Designing a minibinder against YhbY

The target is the ribosome assembly RNA-binding protein YhbY from Lactobacillaceae.

Target sequence: MQLTGKQKRYLRSQANTLSPIFSVGKNGLTQNWVDEIVLALAKRELVKISLQQSADETAKEVADFIEAHSDITVAQTIGRTVVLYLPAKEDKYKKISLDLAKI

Starting binder sequence: SYDDLIDSLADLLESMAGKLVTKRSLKRKLRDFMIKNGFESSDALDGAAEAVDAAMGGAEEDEEVMMDLSLYVRLMDAMDKVLERLASQ

Computed backbone of the complex, before any changes:
């Protein structure tokens, strides 16, 4: 799903208030870890993850892996944080996706 | 609205990300969350406690576990079922 520059800026502004939820799992970059992020996004639409200083992976490697193994859009990488977007499929969880449609 | 309720729940659980939690501490926090959001019946409060039990399985009440992504997802799923049931009443 392709986002416009205005839509990406909106996602980044909304992400500023988010707490980073979690780092890469104990087993590294895996499909199981990405699948759990998809489940989190199904009700949240926008989450921020943070890489621990001890993590071997870079933010770019994490972002590339997530986009290669899901329909998740990486809205931003800053330092060791990654902002992830996936529109909810069920209307009762749609909030950010509805805002994006108006832009 | 339901989306605002789910977002508030997510904010609460995300504030505990990467920290040690127990069944007891989560039950207290989710009880407070339910009351703040107008779900004060014994059914609602019991539902929140049951959601913690479902998400944390065989853990003891005071056993410390890490709030990792897997636990977050299980808590969100269990609480979503409780809140959806209560909202439909």
């Amino acid at each position: 799903m392709q986002l416009t520059g205005k839509q990406k800026r909106y996602l980044r502004s909304q992400a500023n208030t988010l707490s980073p939820i979690f780092s890469v799992g104990k087993n590294g970059l895996t499909q199981n870890w990405v699948d759990e992020i998809v489940l989190a996004l199904a009700k949240r639409e926008l989450v921020k993850i943070s890489l621990q200083q001890s993590a071997d992976e870079t933010a770019k490697e994490v972002a590339d892996f997530i986009e290669a193994h899901s329909d998740i859009t990486v809205a931003q990488t800053i330092g060791r944080t990654v902002v992830l977007y996936l529109p909810a499929k069920e209307d009762k969880y749609k909030k950010i996706s509805l805002d994006l449609a108006k832009i | 609205s339901y989306d605002d309720l789910i977002d508030s729940l997510a904010d609460l659980l995300e504030s505990m990300a990467g920290k040690l939690v127990t069944k007891r501490s989560l039950k207290r926090k989710l009880r407070d969350f339910m009351i703040k959001n107008g779900f004060e019946s014994s059914d609602a409060l019991d539902g929140a406690a049951e959601a913690v039990d479902a998400a944390m399985g065989g853990a003891e009440e005071d056993e410390e576990v890490m709030m990792d992504l897997s636990l977050y997802v299980r808590l969100m799923d269990a609480m979503d079922k409780v809140l959806e049931r209560l909202a439909s009443q």

All the structures and binding outcomes that follow are predicted by computation, and none has been measured.

1. Would the I6Y+L69I variant outcompete the parent sequence, meaning the best design so far and here the starting binder? In the binder, I6 on helix 1 rests against target Y93, while L69 on helix 4 nestles against target I21, E36 and I37. No, it is predicted to lose badly, and no reliable bound arrangement emerges. Tyrosine adds bulk and isoleucine branches closer to the backbone than leucine, so either swap might spoil the fit.

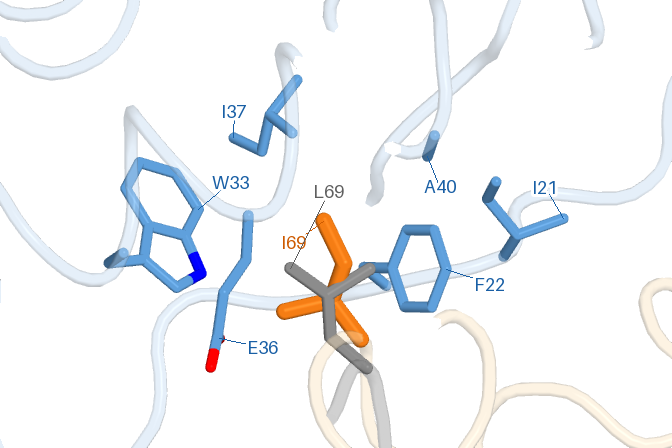
L69I near target I21, E36 and I37, with the old side chain gray, the new one orange and target residues blue. The close-ups each come from a single predicted structure, whose polar contacts are dashed; the discussion ignores those that don't recur across predictions.

2. True or false: D4E+L69S would boost affinity? Binder D4 on helix 1 forms a salt bridge with target K95, and L69 lies against target I21, E36 and I37. False; predicted affinity falls steeply, and the parent sequence stays. The complex is too uncertain to read, but a small polar serine would plausibly leave that largely hydrophobic patch uncovered. The longer acid at position 4 may also contribute.

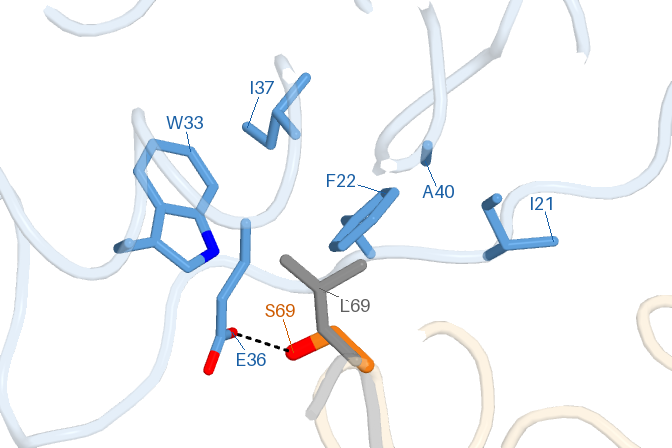
L69S beside target I21, W33, E36 and I37.

3. What would you expect from D3L+E14I+A17G? On binder helix 1, D3 only grazes target K92, K94 and K95, while E14 touches target I21 and pairs with R44; in a binder loop, A17 also meets I21. Expect stronger binding, probably, and this variant becomes the parent sequence. L3 settles against target Y93 and K95, I14 keeps I21 but gives up the salt bridge, and G17 just brushes target F22. Binder Y2 and I6 ease away from Y93, and D4 loses K95. New hydrophobic packing at position 3 may outweigh these losses, though the swaps cannot be credited separately.

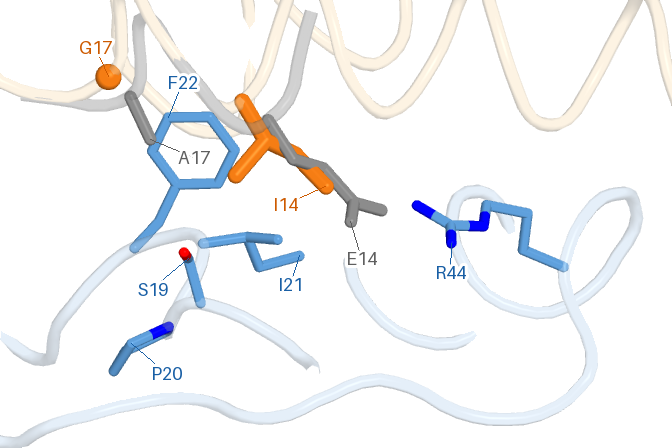
E14I and A17G with target I21, F22 and R44.

4. Would Y72M+D77Q beat the new parent sequence? On binder helix 4, Y72 now leans on target F22, and D77 sits at the edge of target K43. No, it is expected to lose by a wide margin, with no dependable placement on the target. Removing an aromatic ring could cost packing, and neutralizing an acid near lysine could weaken electrostatic attraction.

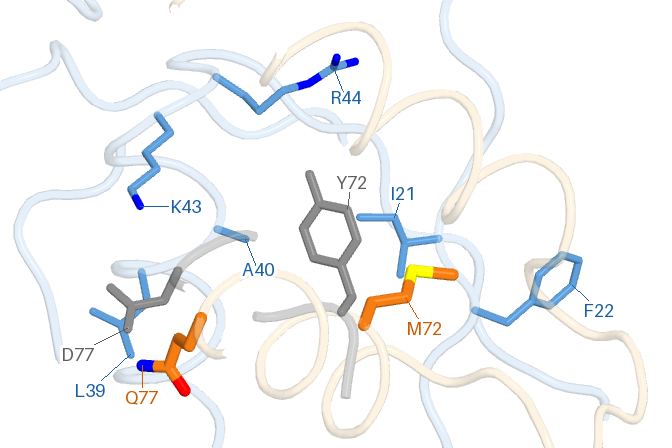
Y72M and D77Q with target F22, A40 and K43.

5. True or false: Y2S+A10E+L69E would tighten binding? Binder Y2 skims target Y93, A10 on helix 1 sits against target R44, and L69 meets target F22 and E36. False; computed affinity drops sharply, and the docking is uncertain. A glutamate near R44 may look attractive, but there may be little room for it, and the one at position 69 would put negative charge beside target E36.

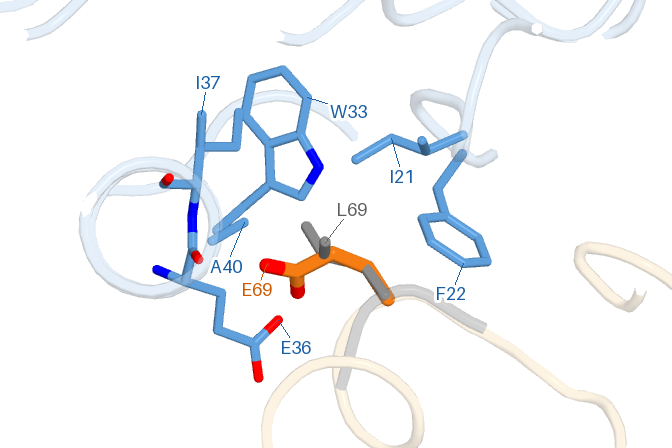
L69E, with the variant laid onto the parent sequence's pose, near target F22, E36 and I37.

6. What should happen with D7L+A10R+L69H? Binder D7 on helix 1 forms a salt bridge with target R44, A10 lies against that same arginine, and L69 touches target F22 and E36. Expect much weaker binding. No trustworthy complex is available, but the chemistry suggests trouble on both helices: R44 would lose an acidic partner and gain a positive neighbor, while a more polar ring would replace the leucine.

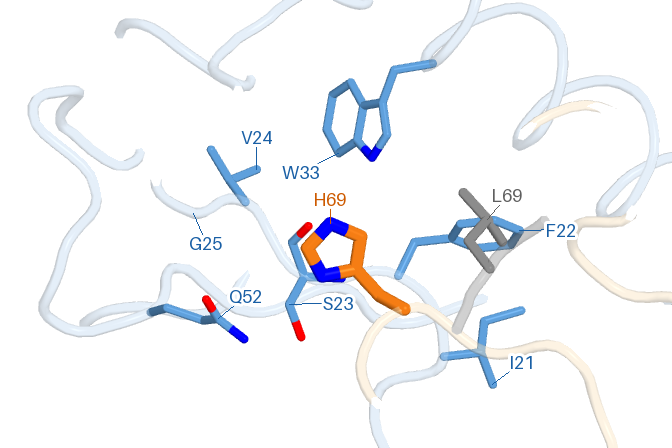
L69H with target I21, F22, S23 and W33.

7. Could D7A+Y72F+V73L outcompete the parent sequence? Binder D7 pairs with target R44, Y72 contacts target F22, and V73 on helix 4 fits against E36 and L39 of a target helix. No, it is predicted to fall far behind, without a settled binding mode. The helix 4 swaps look conservative, yet a missing hydroxyl or a larger branched side chain could matter, as could losing the salt bridge.

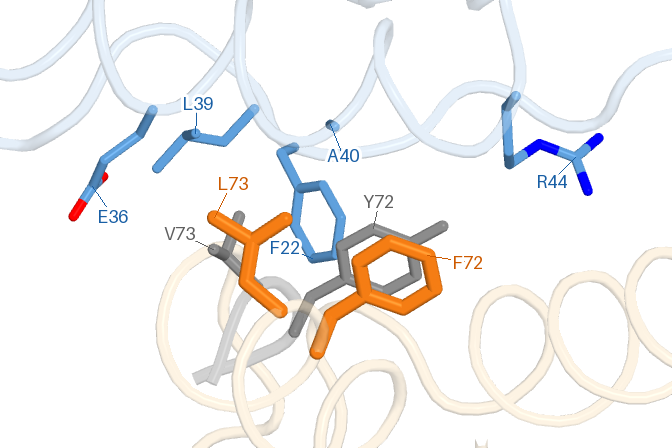
V73L and Y72F with target F22, E36, L39 and A40.

8. True or false: Y2L+A10Q would raise affinity? Binder Y2 hardly reaches target Y93, and A10 is tucked against target R44. False; modelled affinity goes far down. L2 has no lasting contact, while Q10 lies along R44 and hydrogen bonds to it and to the backbone of target K43. Binder L3 loses target K95, although binder I6, L69 and D80 gain interactions with target Y93, I37 and K43, respectively. These contacts do not explain so large a drop, a reminder that added hydrogen bonds need not improve a design.

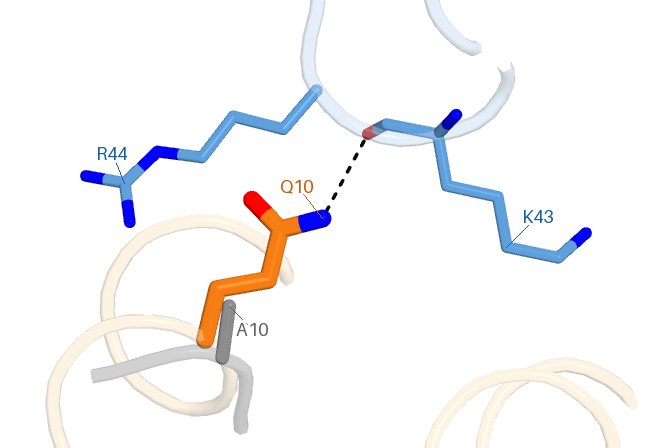
A10Q beside target K43 and R44.

9. What would you expect of I6V+I14N? Binder I6 makes only glancing contact with target K43, and I14 rests on target I21. Weaker binding is the prediction, so the parent sequence holds. V6 remains marginal, near target K43 and Y93, and N14 still touches I21; binder L69 gains target I37, and D80 gains a salt bridge to K43. A polar amide is probably a poorer partner for I21 than isoleucine, though the smaller residue at position 6 may share the cost.

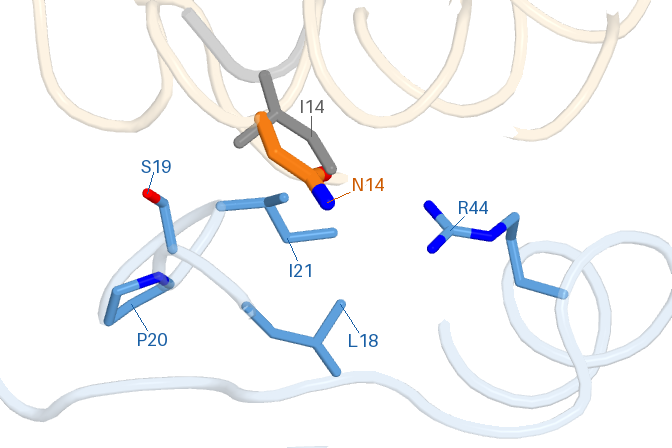
I14N near target I21 and R44.

10. Would L3W+I14E win out over the parent sequence? Binder L3 lies against target Y93 and K95, and I14 against target I21. Yes, the prediction is that it would, and both swaps are carried forward. W3 keeps the leucine's partners and adds a hydrogen bond to the Y93 backbone. E14, the starting residue again, touches I21 and restores the salt bridge to target R44. Binder L69 also picks up target I21 and I37, and D80 pairs with target K43. Each new side chain combines packing with a polar interaction, so either could account for the gain.

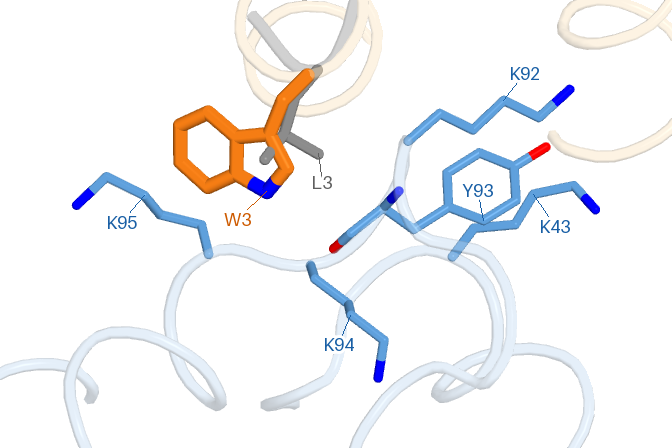
L3W with target K92, Y93 and K95.

11. True or false: V73R+M76Y would improve on this parent sequence's affinity? Binder V73 sits against target L39 and A40, while M76, also on helix 4, scarcely meets target K43. False; predicted affinity plunges, and the binder finds no convincing position. Both replacements are bulkier and may crowd the target helix, and arginine also brings positive charge toward a surface bearing K43 and R44.

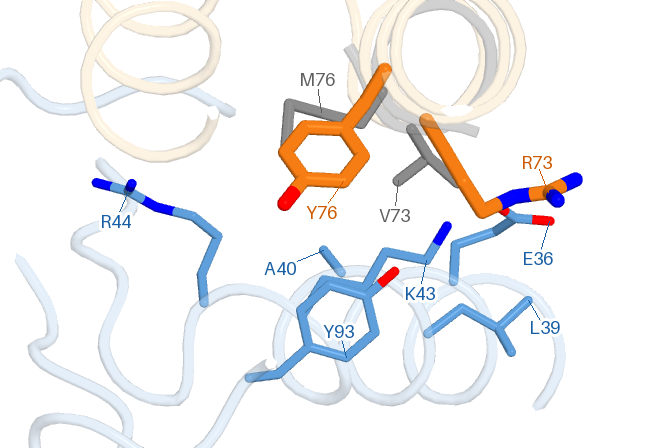
V73R and M76Y with target L39, A40, K43 and R44.

12. What would A10R+E14R do? Binder A10 lies against target R44, and E14 both pairs with R44 and touches target I21. Expect far weaker binding. The model offers no reliable contacts, but charge repulsion is a reasonable inference, since the swaps remove an acidic partner of R44 and flank it with more arginines.

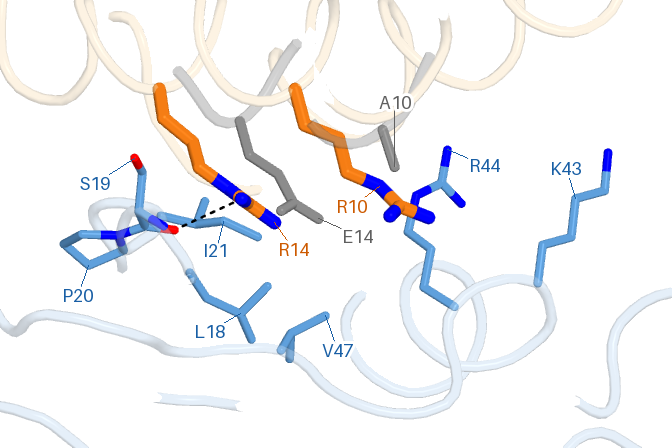
E14R and A10R around target I21, K43 and R44.

13. Would D11E+Y72E outcompete the parent sequence? Binder D11 on helix 1 forms a salt bridge with target R44, and Y72 now covers target I21 and A40. No, it is computed to lose heavily, and its bound geometry is unresolved. Position 11 keeps its charge but changes its reach, while position 72 trades an aromatic ring for a carboxylate that probably suits those nonpolar neighbors poorly.

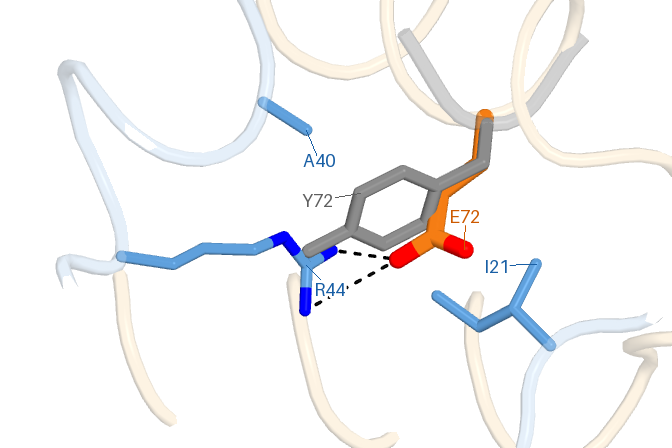
Y72E beside target I21, A40 and R44.

14. True or false: D7N+D11K+E14L would strengthen binding? Binder D7, D11 and E14 all form salt bridges with target R44, and E14 also contacts target I21. False; predicted affinity goes down. N7 manages a hydrogen bond to R44, K11 barely reaches it, and L14 retains only the packing on I21, while binder Y2 gains target Y93. Stripping the negative charge from around R44 is the likely cost.

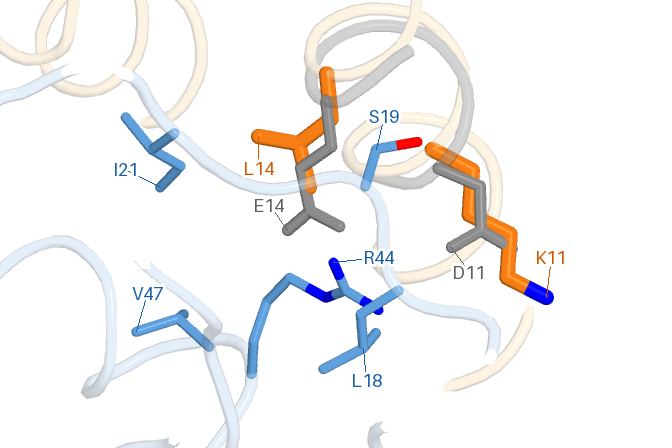
E14L and D11K with target I21 and R44.

15. What would you expect when E14D+D77E changes side-chain lengths but keeps the charges? Binder E14 engages target I21 and R44, and D77 lightly brushes target K43. Expect binding to weaken greatly. D14 keeps the same partners and E77 remains peripheral, but binder D7 and D11 lose their salt bridges to R44. Binder L69 shifts from target I21 to F22, Y72 hydrogen bonds to R44, and Y2 meets target Y93. Perhaps the shorter acid draws R44 away from its other partners, although E77 cannot be ruled out.

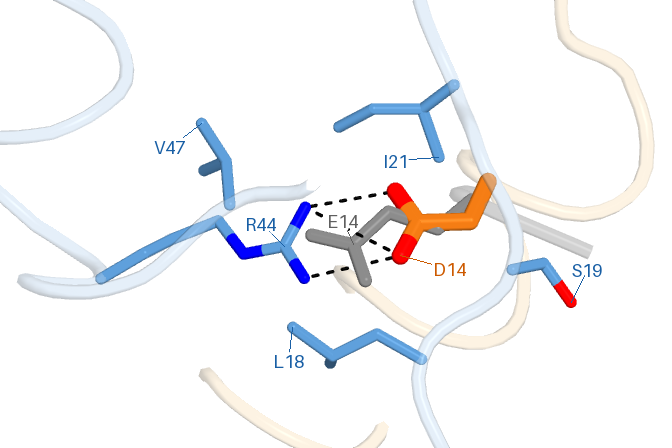
E14D near target I21, R44 and V47.

16. Could D80I+E84A displace the parent sequence? On binder helix 4, D80 lies against target K43 and Y93, forming a salt bridge with the first and a hydrogen bond with the second, and E84 pairs with target K92. No, it is predicted to compete far less well, and no clear pose results. Nonpolar side chains cannot supply those polar interactions, which may anchor this end of the helix.

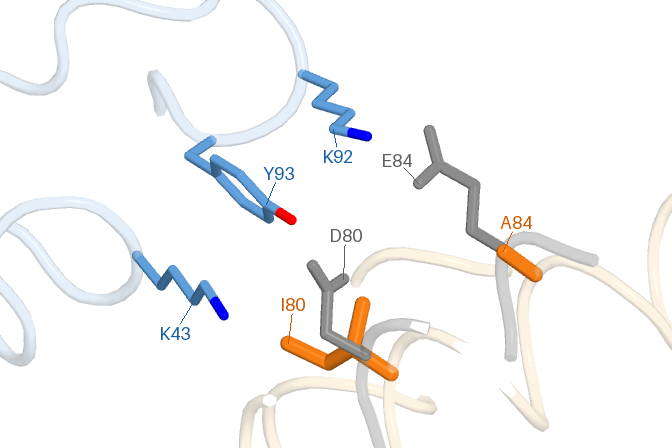
D80I and E84A with target K43, K92 and Y93.

17. True or false: W3A+V73N would boost affinity? Binder W3 rests on target Y93 and K95 and bonds to the Y93 backbone, while V73 touches target L39 and A40. False; predicted affinity stays about level, and the parent sequence is kept. A3 still meets Y93 and forms a backbone-to-backbone hydrogen bond with target K92. N73 contacts A40 and hydrogen bonds to target E36 and the backbones of both. Binder D4 and D7 gain salt bridges to K95, while S70 loses its hydrogen bond to E36 and D80 its salt bridge to target K43. The gains and losses may simply cancel.

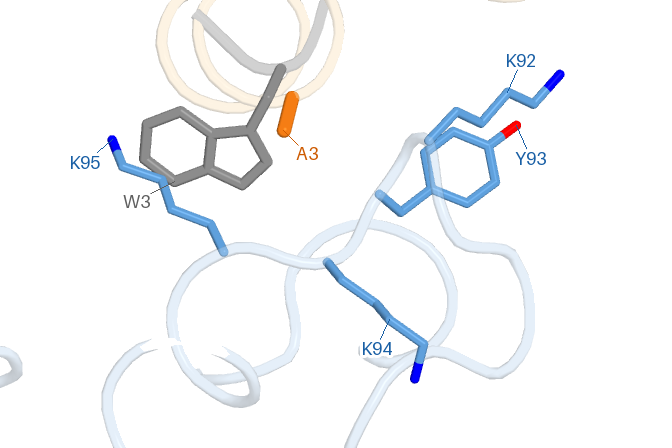
W3A beside target K92, Y93 and K95.

18. What should follow from E14F+S15H+D80F? Binder E14 contacts target I21 and pairs with R44, S15 on helix 1 grazes target S19, and D80 engages target K43 and Y93. Expect a large loss of binding, with no well-defined complex to inspect. Phenylalanine cannot replace the salt bridge of either acid, and the added rings may be hard to accommodate.

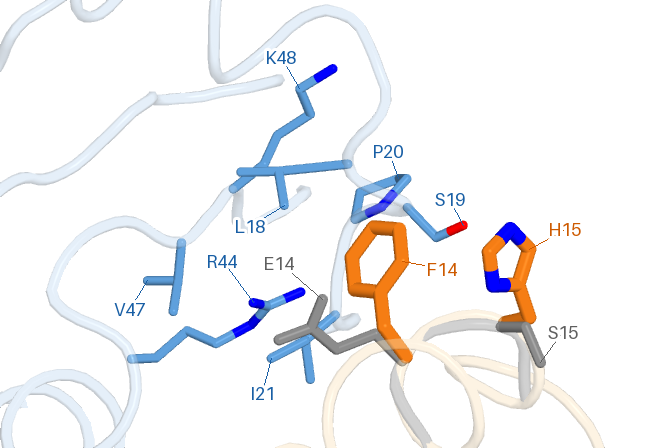
E14F and S15H, with the variant laid onto the parent sequence's pose, near target S19, I21 and R44.

19. Would W3A+D7Y outcompete the parent sequence? Binder W3 lies on target Y93 and K95 and bonds to the Y93 backbone, and D7 forms a salt bridge with target R44. Yes, it is predicted to, and both swaps are kept. A3 touches Y93 and bonds backbone to backbone with target K92. Y7 packs against target R44, K95 and I96, and hydrogen bonds to target E45 and the backbones of R44 and Y93. Binder Y2 gains Y93, while D4 and D77 form salt bridges with target K95 and K43, respectively. Since W3A with V73N was about neutral, tyrosine plausibly drives the gain, though it is never tried alone and may need the room that alanine leaves.

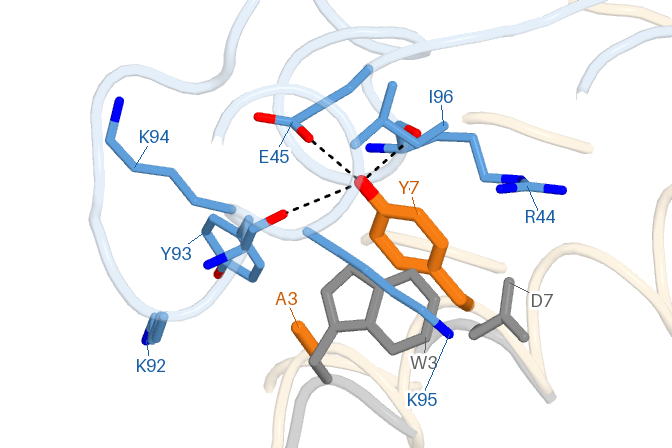
D7Y and W3A with target R44, E45, K92, Y93, K95 and I96.

The design from trial 19 is the best overall. It differs from the start by D3A+D7Y+A17G and is predicted to bind far better, with a confidently modelled interface.

Final binder sequence: SYADLIYSLADLLESMGGKLVTKRSLKRKLRDFMIKNGFESSDALDGAAEAVDAAMGGAEEDEEVMMDLSLYVRLMDAMDKVLERLASQ

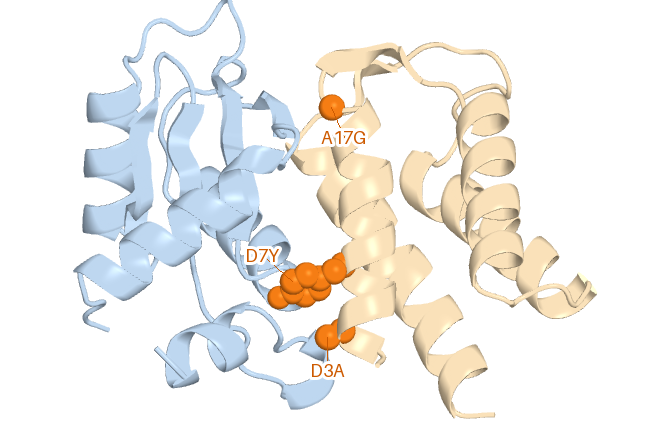
The whole final complex, with the target pale blue, the binder pale orange and the side chains that differ from the start as orange spheres.

So what does YhbY want from a binder? The predictions favor acids facing its basic residues: binder D11 and E14 at target R44, D77 and D80 at target K43, D4 at target K95, and E84 at target K92. Position 7 can give up its acid for a tyrosine that spans target R44 and the stretch from Y93 to I96, at least with alanine at position 3. Alanine is also favored at position 10, close against R44.

On helix 4, the predictions favor binder L69 against target I21, S23 and E36, the ring of Y72 against target I21 and A40, and a compact residue at position 73, where valine serves and asparagine appears tolerated alongside W3A. Binder S70 adds a hydrogen bond to target E36. They disfavor positive charge around target R44, larger residues at positions 10 and 73, and replacement of L69, Y72 or D80. Because swaps always come in groups, each of these preferences is an inference, but together they suggest matching side-chain shape and reach as carefully as charge.